User: The target is a bacterial riboflavin kinase: MKFRRKVYHGSKIGRKIGFPTINLNIRHFDEHHGHGVYICRIAISGEHHNGLLYFGPKMNHPGNVLEIYIQNFHRTIYGQWISFEVGKKIRKAMTFKTTDSLKKQIQKDLEQGLIRI

The starting nanobody is: QVQLVESGGGLVQAGGSLKVSCAASGRSISGYNMAWFRQAPGKEREFVSGISRNGRTYYADSVKGRFTISRDNTKNTVSLQMDSLKPEDTAVYYCAAFKYWYPLGSVVEDDAYWGQGTQVTVSS

Here is the predicted structure of the unmutated complex.
């Protein structure tokens, strides 16, 4: 399912640990998707990227968030419009002992999404 | 800087109910996400339930429908009402406070304040 949304700031902590994220408006996403982590493909200025999408609650936020991590992507794009296609749900949100174990899981998630390249 | 003390643990019969509480001091919990974890002997610590600073609640699949988390920012407390208790709920229950929600809906335990725990024992 394809979407086109404006990019808002993600979490500061994500930038600090090397996994910067972007936030997007949640409009109509919940009509067809439950909470969880999804594979996604992102189009930015004619370039295509792989990523991970999270839809669900964020404990320091009043409602659900739509959050994307874009693999190997380091440009600042806040305020820009992007297109993204939502793939399969690969897991629920998880708890990790350390930031290193979180990073390892993100690598595993991305490998799962790249199987059909 | 945040001190957490759990209470309300004890021995209860299977099918019974128990309420555990977490009293915070040092700072108001209004700025923190709060959670309950548990650890049974020989097992890793596992997430039980969480409540965000804005009141949104979260439950592990094994407890959903049986446990209810709540917070009272005025009293600086978090509570876990546990109904329909089973022997597998036997564990030390820990209260945790944390500010940061990591990418992709993640919680990182090492960035949290922890209480000392309260024992819950469910007899068959």
């Amino acid at each position: 399912m394809k979407f086109r949304r404006k990019v808002y700031h993600g979490s500061k902590i994500g930038r600090k640990i090397g996994f910067p994220t972007i936030n997007l408006n949640i409009r109509h996403f919940d009509e067809h998707h439950g909470h969880g982590v999804y594979i996604c493909r992102i189009a930015i200025s004619g370039e295509h990227h792989n990523g991970l999408l999270y839809f669900g609650p964020k404990m320091n936020h009043p409602g659900n968030v739509l959050e994307i991590y874009i693999q190997n992507f380091h440009r600042t794009i806040y305020g820009q419009w992007i297109s993204f296609e939502v793939g399969k749900k690969i897991r629920k949100a998880m708890t990790f002992k350390t930031t290193d174990s979180l990073k390892k899981q993100i690598q595993k998630d991305l490998e799962q999404g790249l199987i059909r390249i | 800087q945040v001190q957490l003390v759990e209470s309300g643990g004890g021995l209860v019969q299977a099918g019974g109910s128990l309420k555990v509480s977490c009293a915070a001091s040092g700072r108001s919990i209004s700025g923190y996400n709060m959670a309950w974890f548990r650890q049974a002997p020989g097992k890793e610590r596992e997430f039980v339930s969480g409540i965000s600073r804005n009141g949104r609640t979260y439950y592990a699949d094994s407890v959903k429908g049986r446990f209810t988390i709540s917070r009272d920012n005025t009293k600086n407390t978090v509570s876990l009402q546990m109904d329909s208790l089973k022997p597998e709920d036997t564990a030390v229950y820990y209260c945790a406070a944390f500010k940061y929600w990591y990418p992709l809906g993640s919680v990182v335990e090492d960035d949290a304040y922890w209480g000392q725990g309260t024992q819950v024992t469910v007899s068959s």

How does it sit?

Expert: With each chain numbered sequentially, its CDR3 places L104 against target L52, Y54 and I106, then follows the target backbone from M94 to K97. CDR2 meets the loop around target M59. All structures and binding effects here are computed, not measured.

User: Binder L104 also hydrogen-bonds through its backbone to target E67. Does L104F make a better or worse binder?

Expert: Neither; predicted binding stays comparable, so the start remains the baseline. The ring keeps those contacts and adds target Y69, while binder P103 loses target T21. The pocket seems to accept extra bulk without rewarding it.

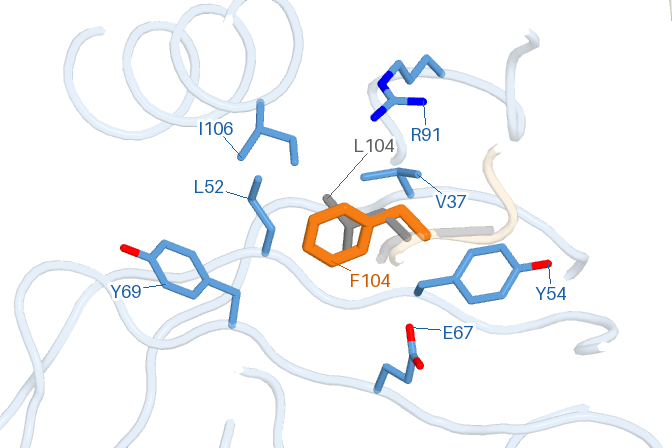
L104F (old side chain gray, new orange) among target L52, Y54, Y69 and I106 (blue). These views use one predicted model apiece and draw its polar contacts as dashes; only those that persist from model to model count as bonds in the text.

User: Binder Y58 touches target P57 and M59, L104 fills that pocket, and D110 forms salt-bridge and backbone bonds with target K97. True or false: Y58R+L104I+D110P changes binding very little.

Expert: False; predicted binding deteriorates sharply, and no reliable pose emerges. Proline might disrupt the backbone pairing, but no mutation is isolated.

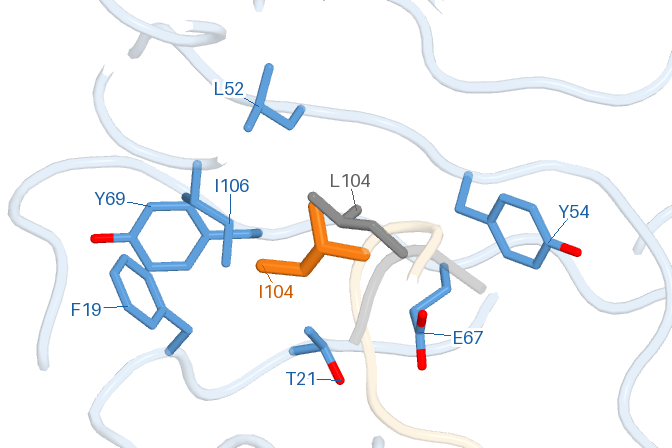
L104I with target L52, Y54 and I106.

User: Binder S52 touches target M59, and V108 meets target T98 and T99. Does S52A+V108W weaken binding?

Expert: Yes, it is predicted to be weaker. The placement is uncertain, so crowding by tryptophan is only a guess.

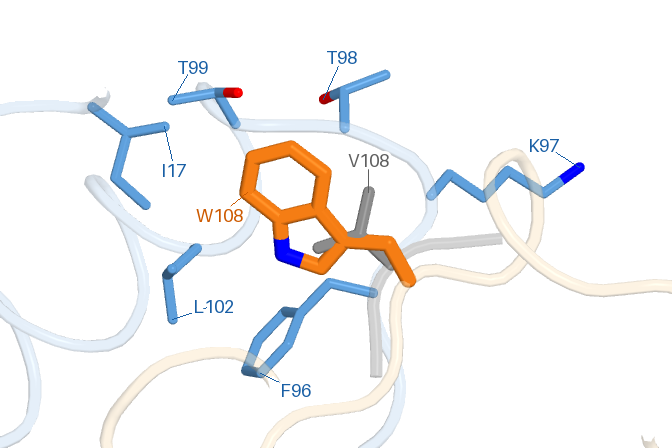
V108W near target T98 and T99.

User: Binder G50 grazes target M59 alongside S52, while S106 rests against target F96 and L102. Does G50I+S52V+S106Y enhance affinity?

Expert: No, modelled affinity is greatly diminished. There is no trustworthy pose, though larger side chains may overfill tight spaces.

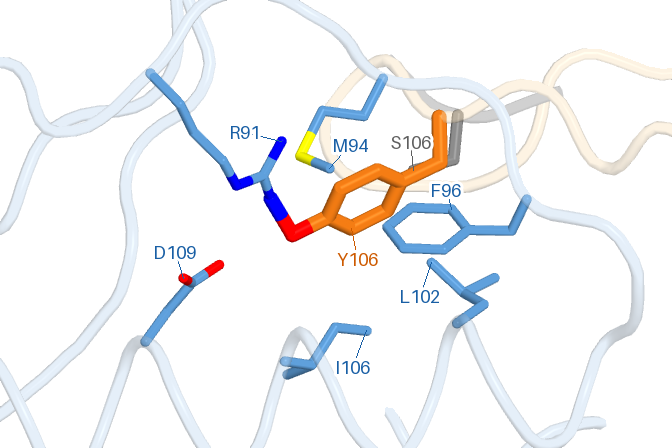
S106Y with target M94, F96 and L102.

User: Is S52D alone, at that contact with target M59, an upgrade?

Expert: Yes, a predicted upgrade, and it becomes the baseline. D52 only brushes target N60, and binder P103 loses target I17, so the contacts leave the gain unexplained.

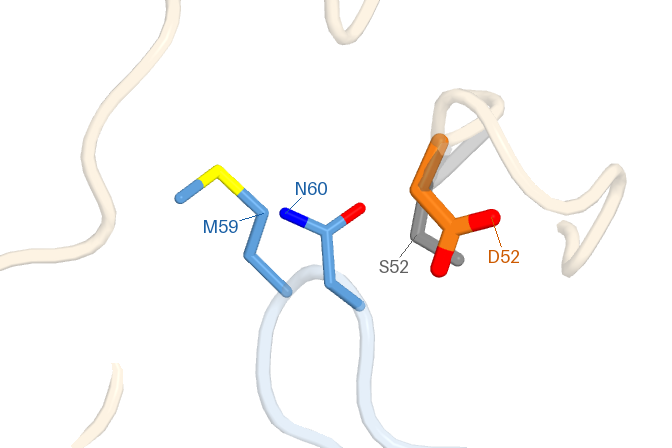
S52D beside target M59 and N60.

User: Binder Y58 now touches target P57, W101 touches target M59, and V107 pairs with the backbone of target M94 and F96. Is Y58F+W101M+V107F better or worse?

Expert: Much better in the predictions, and all three carry forward. F58 spans target P57, K58 and M59, M101 meets target K58, and F107 keeps the backbone bonds. Broader nonpolar packing on the loop may help, but the credit cannot be divided.

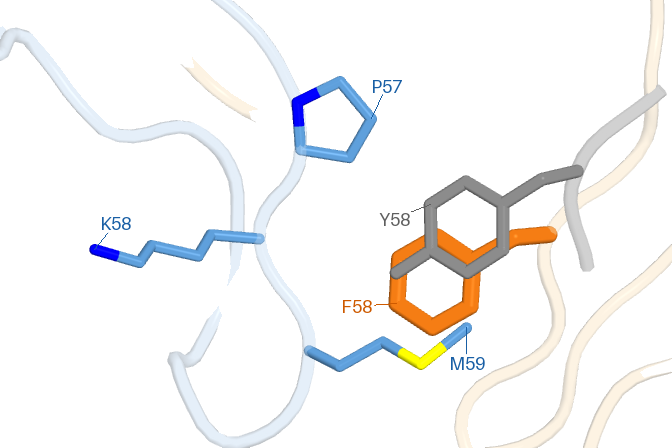
Y58F against target P57, K58 and M59.

User: Binder G105 skims target Y54, E67, A93 and M94, and F107 lies on target T95. True or false: G105L+F107Y makes little difference.

Expert: False; computed binding falls steeply. L105 presses on target Y54 and A93, and Y107 adds target M59, but binder F98 and M101 lose their contacts with that loop. The added bulk may displace neighbours.

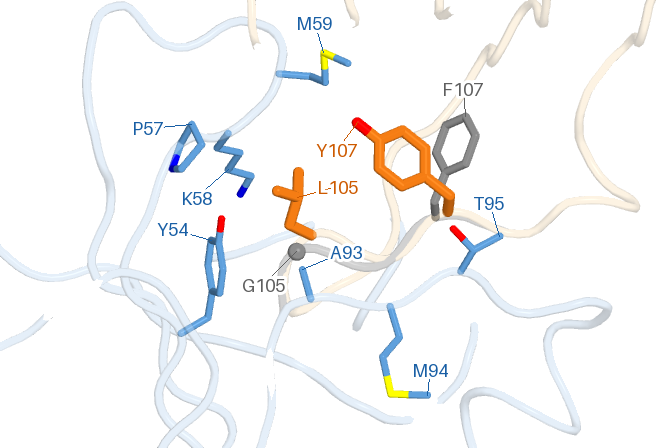
G105L+F107Y with target Y54, M59, A93 and T95.

User: Binder Y102 nestles among target I13, I17, T99 and L102, with V108 on target T98 and T99. Does Y102R+V108F weaken binding?

Expert: Yes, it is predicted to be far weaker, with no dependable pose. Arginine's charge may suit that largely hydrophobic patch poorly, though F108 could also contribute.

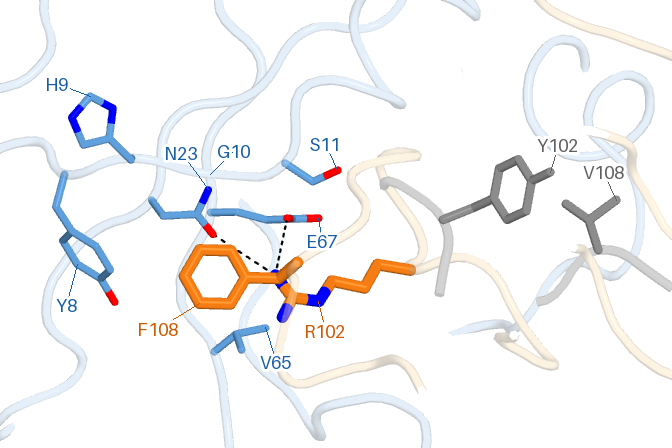
Y102R+V108F with target Y8, H9, S11 and E67.

User: Binder F98 touches target M59, while E109 touches target K97 and bonds to the backbone of target F96. Does F98L+E109L enhance affinity?

Expert: Yes, predicted affinity is enhanced, making this the baseline. Those contacts persist and L109 adds target T95, although binder N33 loses a hydrogen bond to target N60. Leucine may suit the nonpolar parts of threonine and lysine, but either mutation could be responsible.

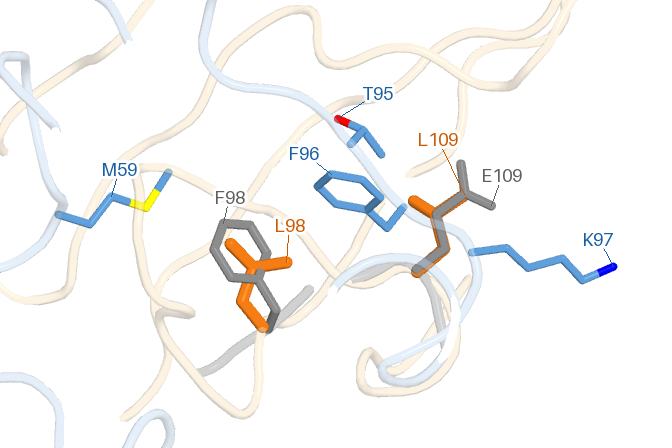
F98L+E109L with target M59, T95, F96 and K97.

User: Binder R56 lies against target H61 and P62, and L104 still bonds to target E67. Is R56L+L104P an upgrade?

Expert: No, a large predicted downgrade. L56 hardly reaches the loop. P104 touches target V37, Y54 and I106 but loses the E67 bond, plausibly because proline has no backbone NH to donate.

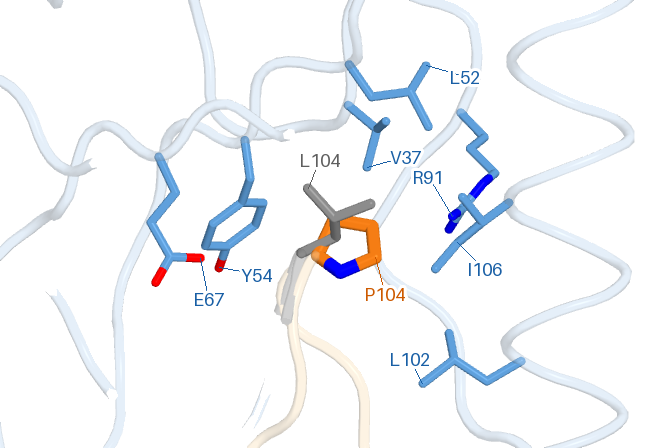
L104P among target V37, Y54, E67 and I106.

User: True or false: S106G, removing the binder side chain against target F96 and L102, changes binding very little.

Expert: False; modelled binding deteriorates badly. G106 keeps only glancing contact, and binder Y102 and P103 lose target T99 and T21 respectively, although binder L104 gains contacts. Serine probably both fills a small space and steadies CDR3.

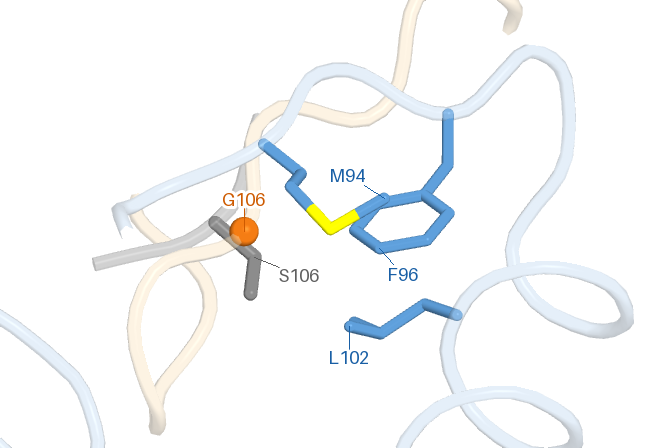
S106G near target M94, F96 and L102.

User: Binder F58 covers target P57 through M59, Y100 touches target I13, and M101 now touches target M59. Does F58N+Y100E+M101W weaken binding?

Expert: Yes, the prediction is much weaker binding. N58 hydrogen-bonds to the backbone of target K58 and H61, and W101 spreads over target K58 through N60. However, E100 scarcely reaches target I13, and binder D52 and R53 lose their bonds to target N60. The new contacts apparently cannot replace the old.

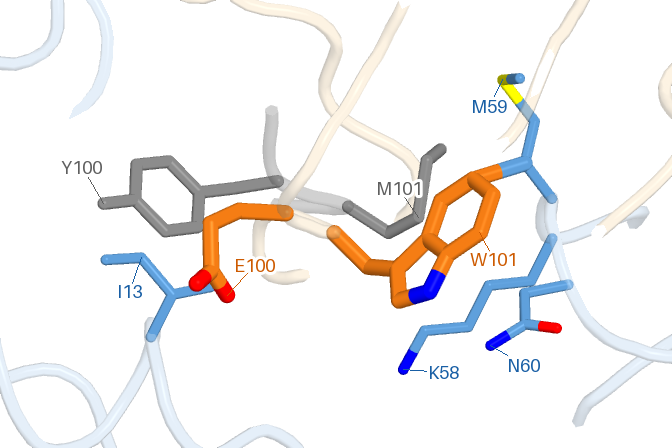
Y100E+M101W with target I13, K58, M59 and N60.

User: Binder R53 hydrogen-bonds to target N60. Does R53W enhance affinity over the baseline?

Expert: No, expected affinity is greatly diminished. W53 leans on target N60 without that bond, and binder F47 and L98 lose target M59. The polar link probably helps position the loop for surrounding packing.

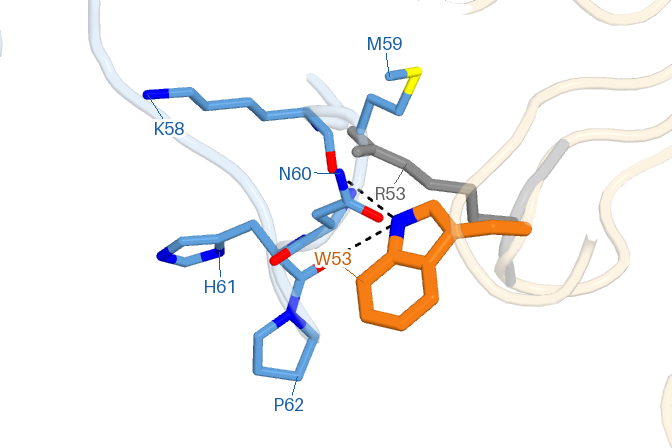
R53W by target M59, N60 and H61, with the old binder overlaid on the new pose.

User: Binder F58 covers the target's M59 loop, G105 skims target Y54, and D110 pairs with target K97. Is F58K+G105L+D110Y an upgrade?

Expert: No, a severe predicted downgrade, with no credible pose to explain it. Both rounds containing G105L fare poorly, hinting at limited room, though neither isolates it.

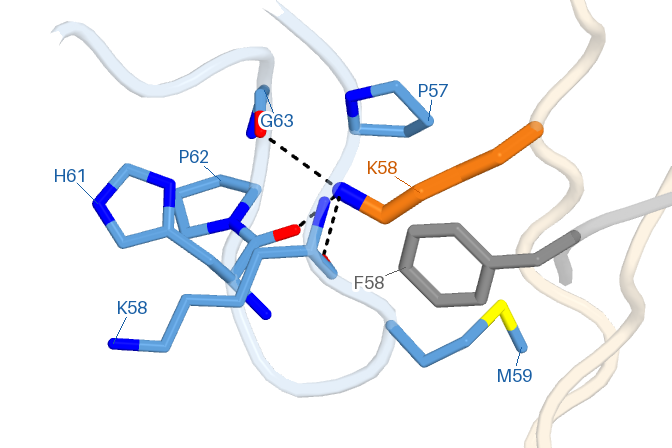
F58K with target P57, K58, M59 and H61.

User: With binder F58 on that loop and Y100 on target I13, does F58L+Y100F make a better or worse binder?

Expert: A worse one, as modelled. F100 retains target I13, but L58 keeps only target P57, and binder F47 loses target M59. Leucine may cover the loop less well than a flat ring.

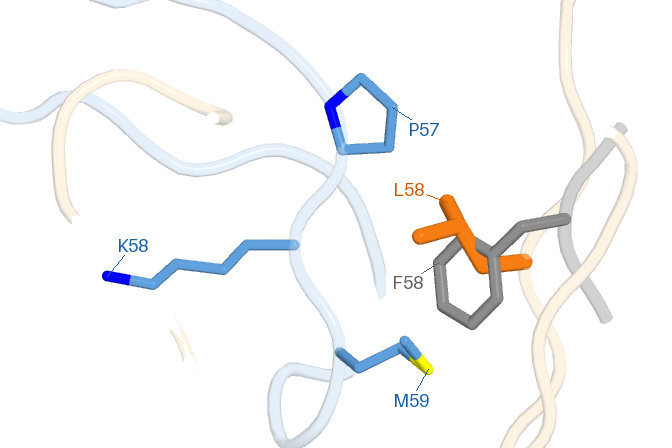
F58L beside target P57, K58 and M59.

User: Which design comes out best overall?

Expert: The one carrying S52D+Y58F+F98L+W101M+V107F+E109L, predicted to bind far better than the start: QVQLVESGGGLVQAGGSLKVSCAASGRSISGYNMAWFRQAPGKEREFVSGIDRNGRTFYADSVKGRFTISRDNTKNTVSLQMDSLKPEDTAVYYCAALKYMYPLGSFVLDDAYWGQGTQVTVSS

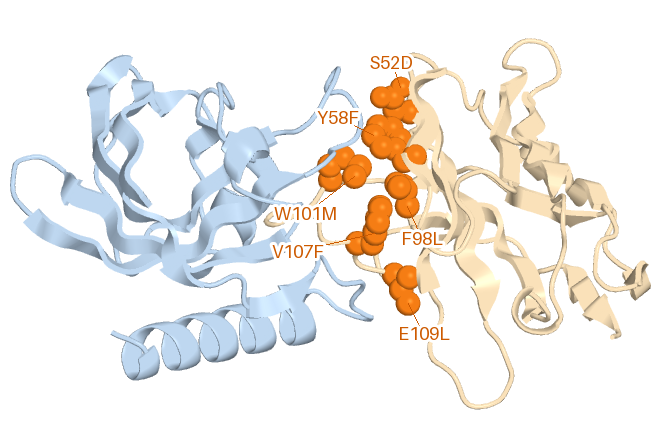
The final complex, with the target pale blue, the binder pale orange and mutated side chains as orange spheres.

User: What does this target want from a binder?

Expert: The predictions favor nonpolar side chains around target M59, supplied by binder F47, F58, L98, M101 and F107, with binder D52 and R53 hydrogen-bonding to target N60. In CDR3, they favor aromatic Y102 against target I13 and I17, leucine or phenylalanine at 104, and small S106. Binder positions 107, 109 and 110 secure the target backbone from M94 to K97.

The clearest things to avoid are R53W and S106G. From combined mutations only, the predictions also disfavor proline at binder 104 or 110, bulk at 105 or 108, charge at 100 or 102, and losing the ring at 58.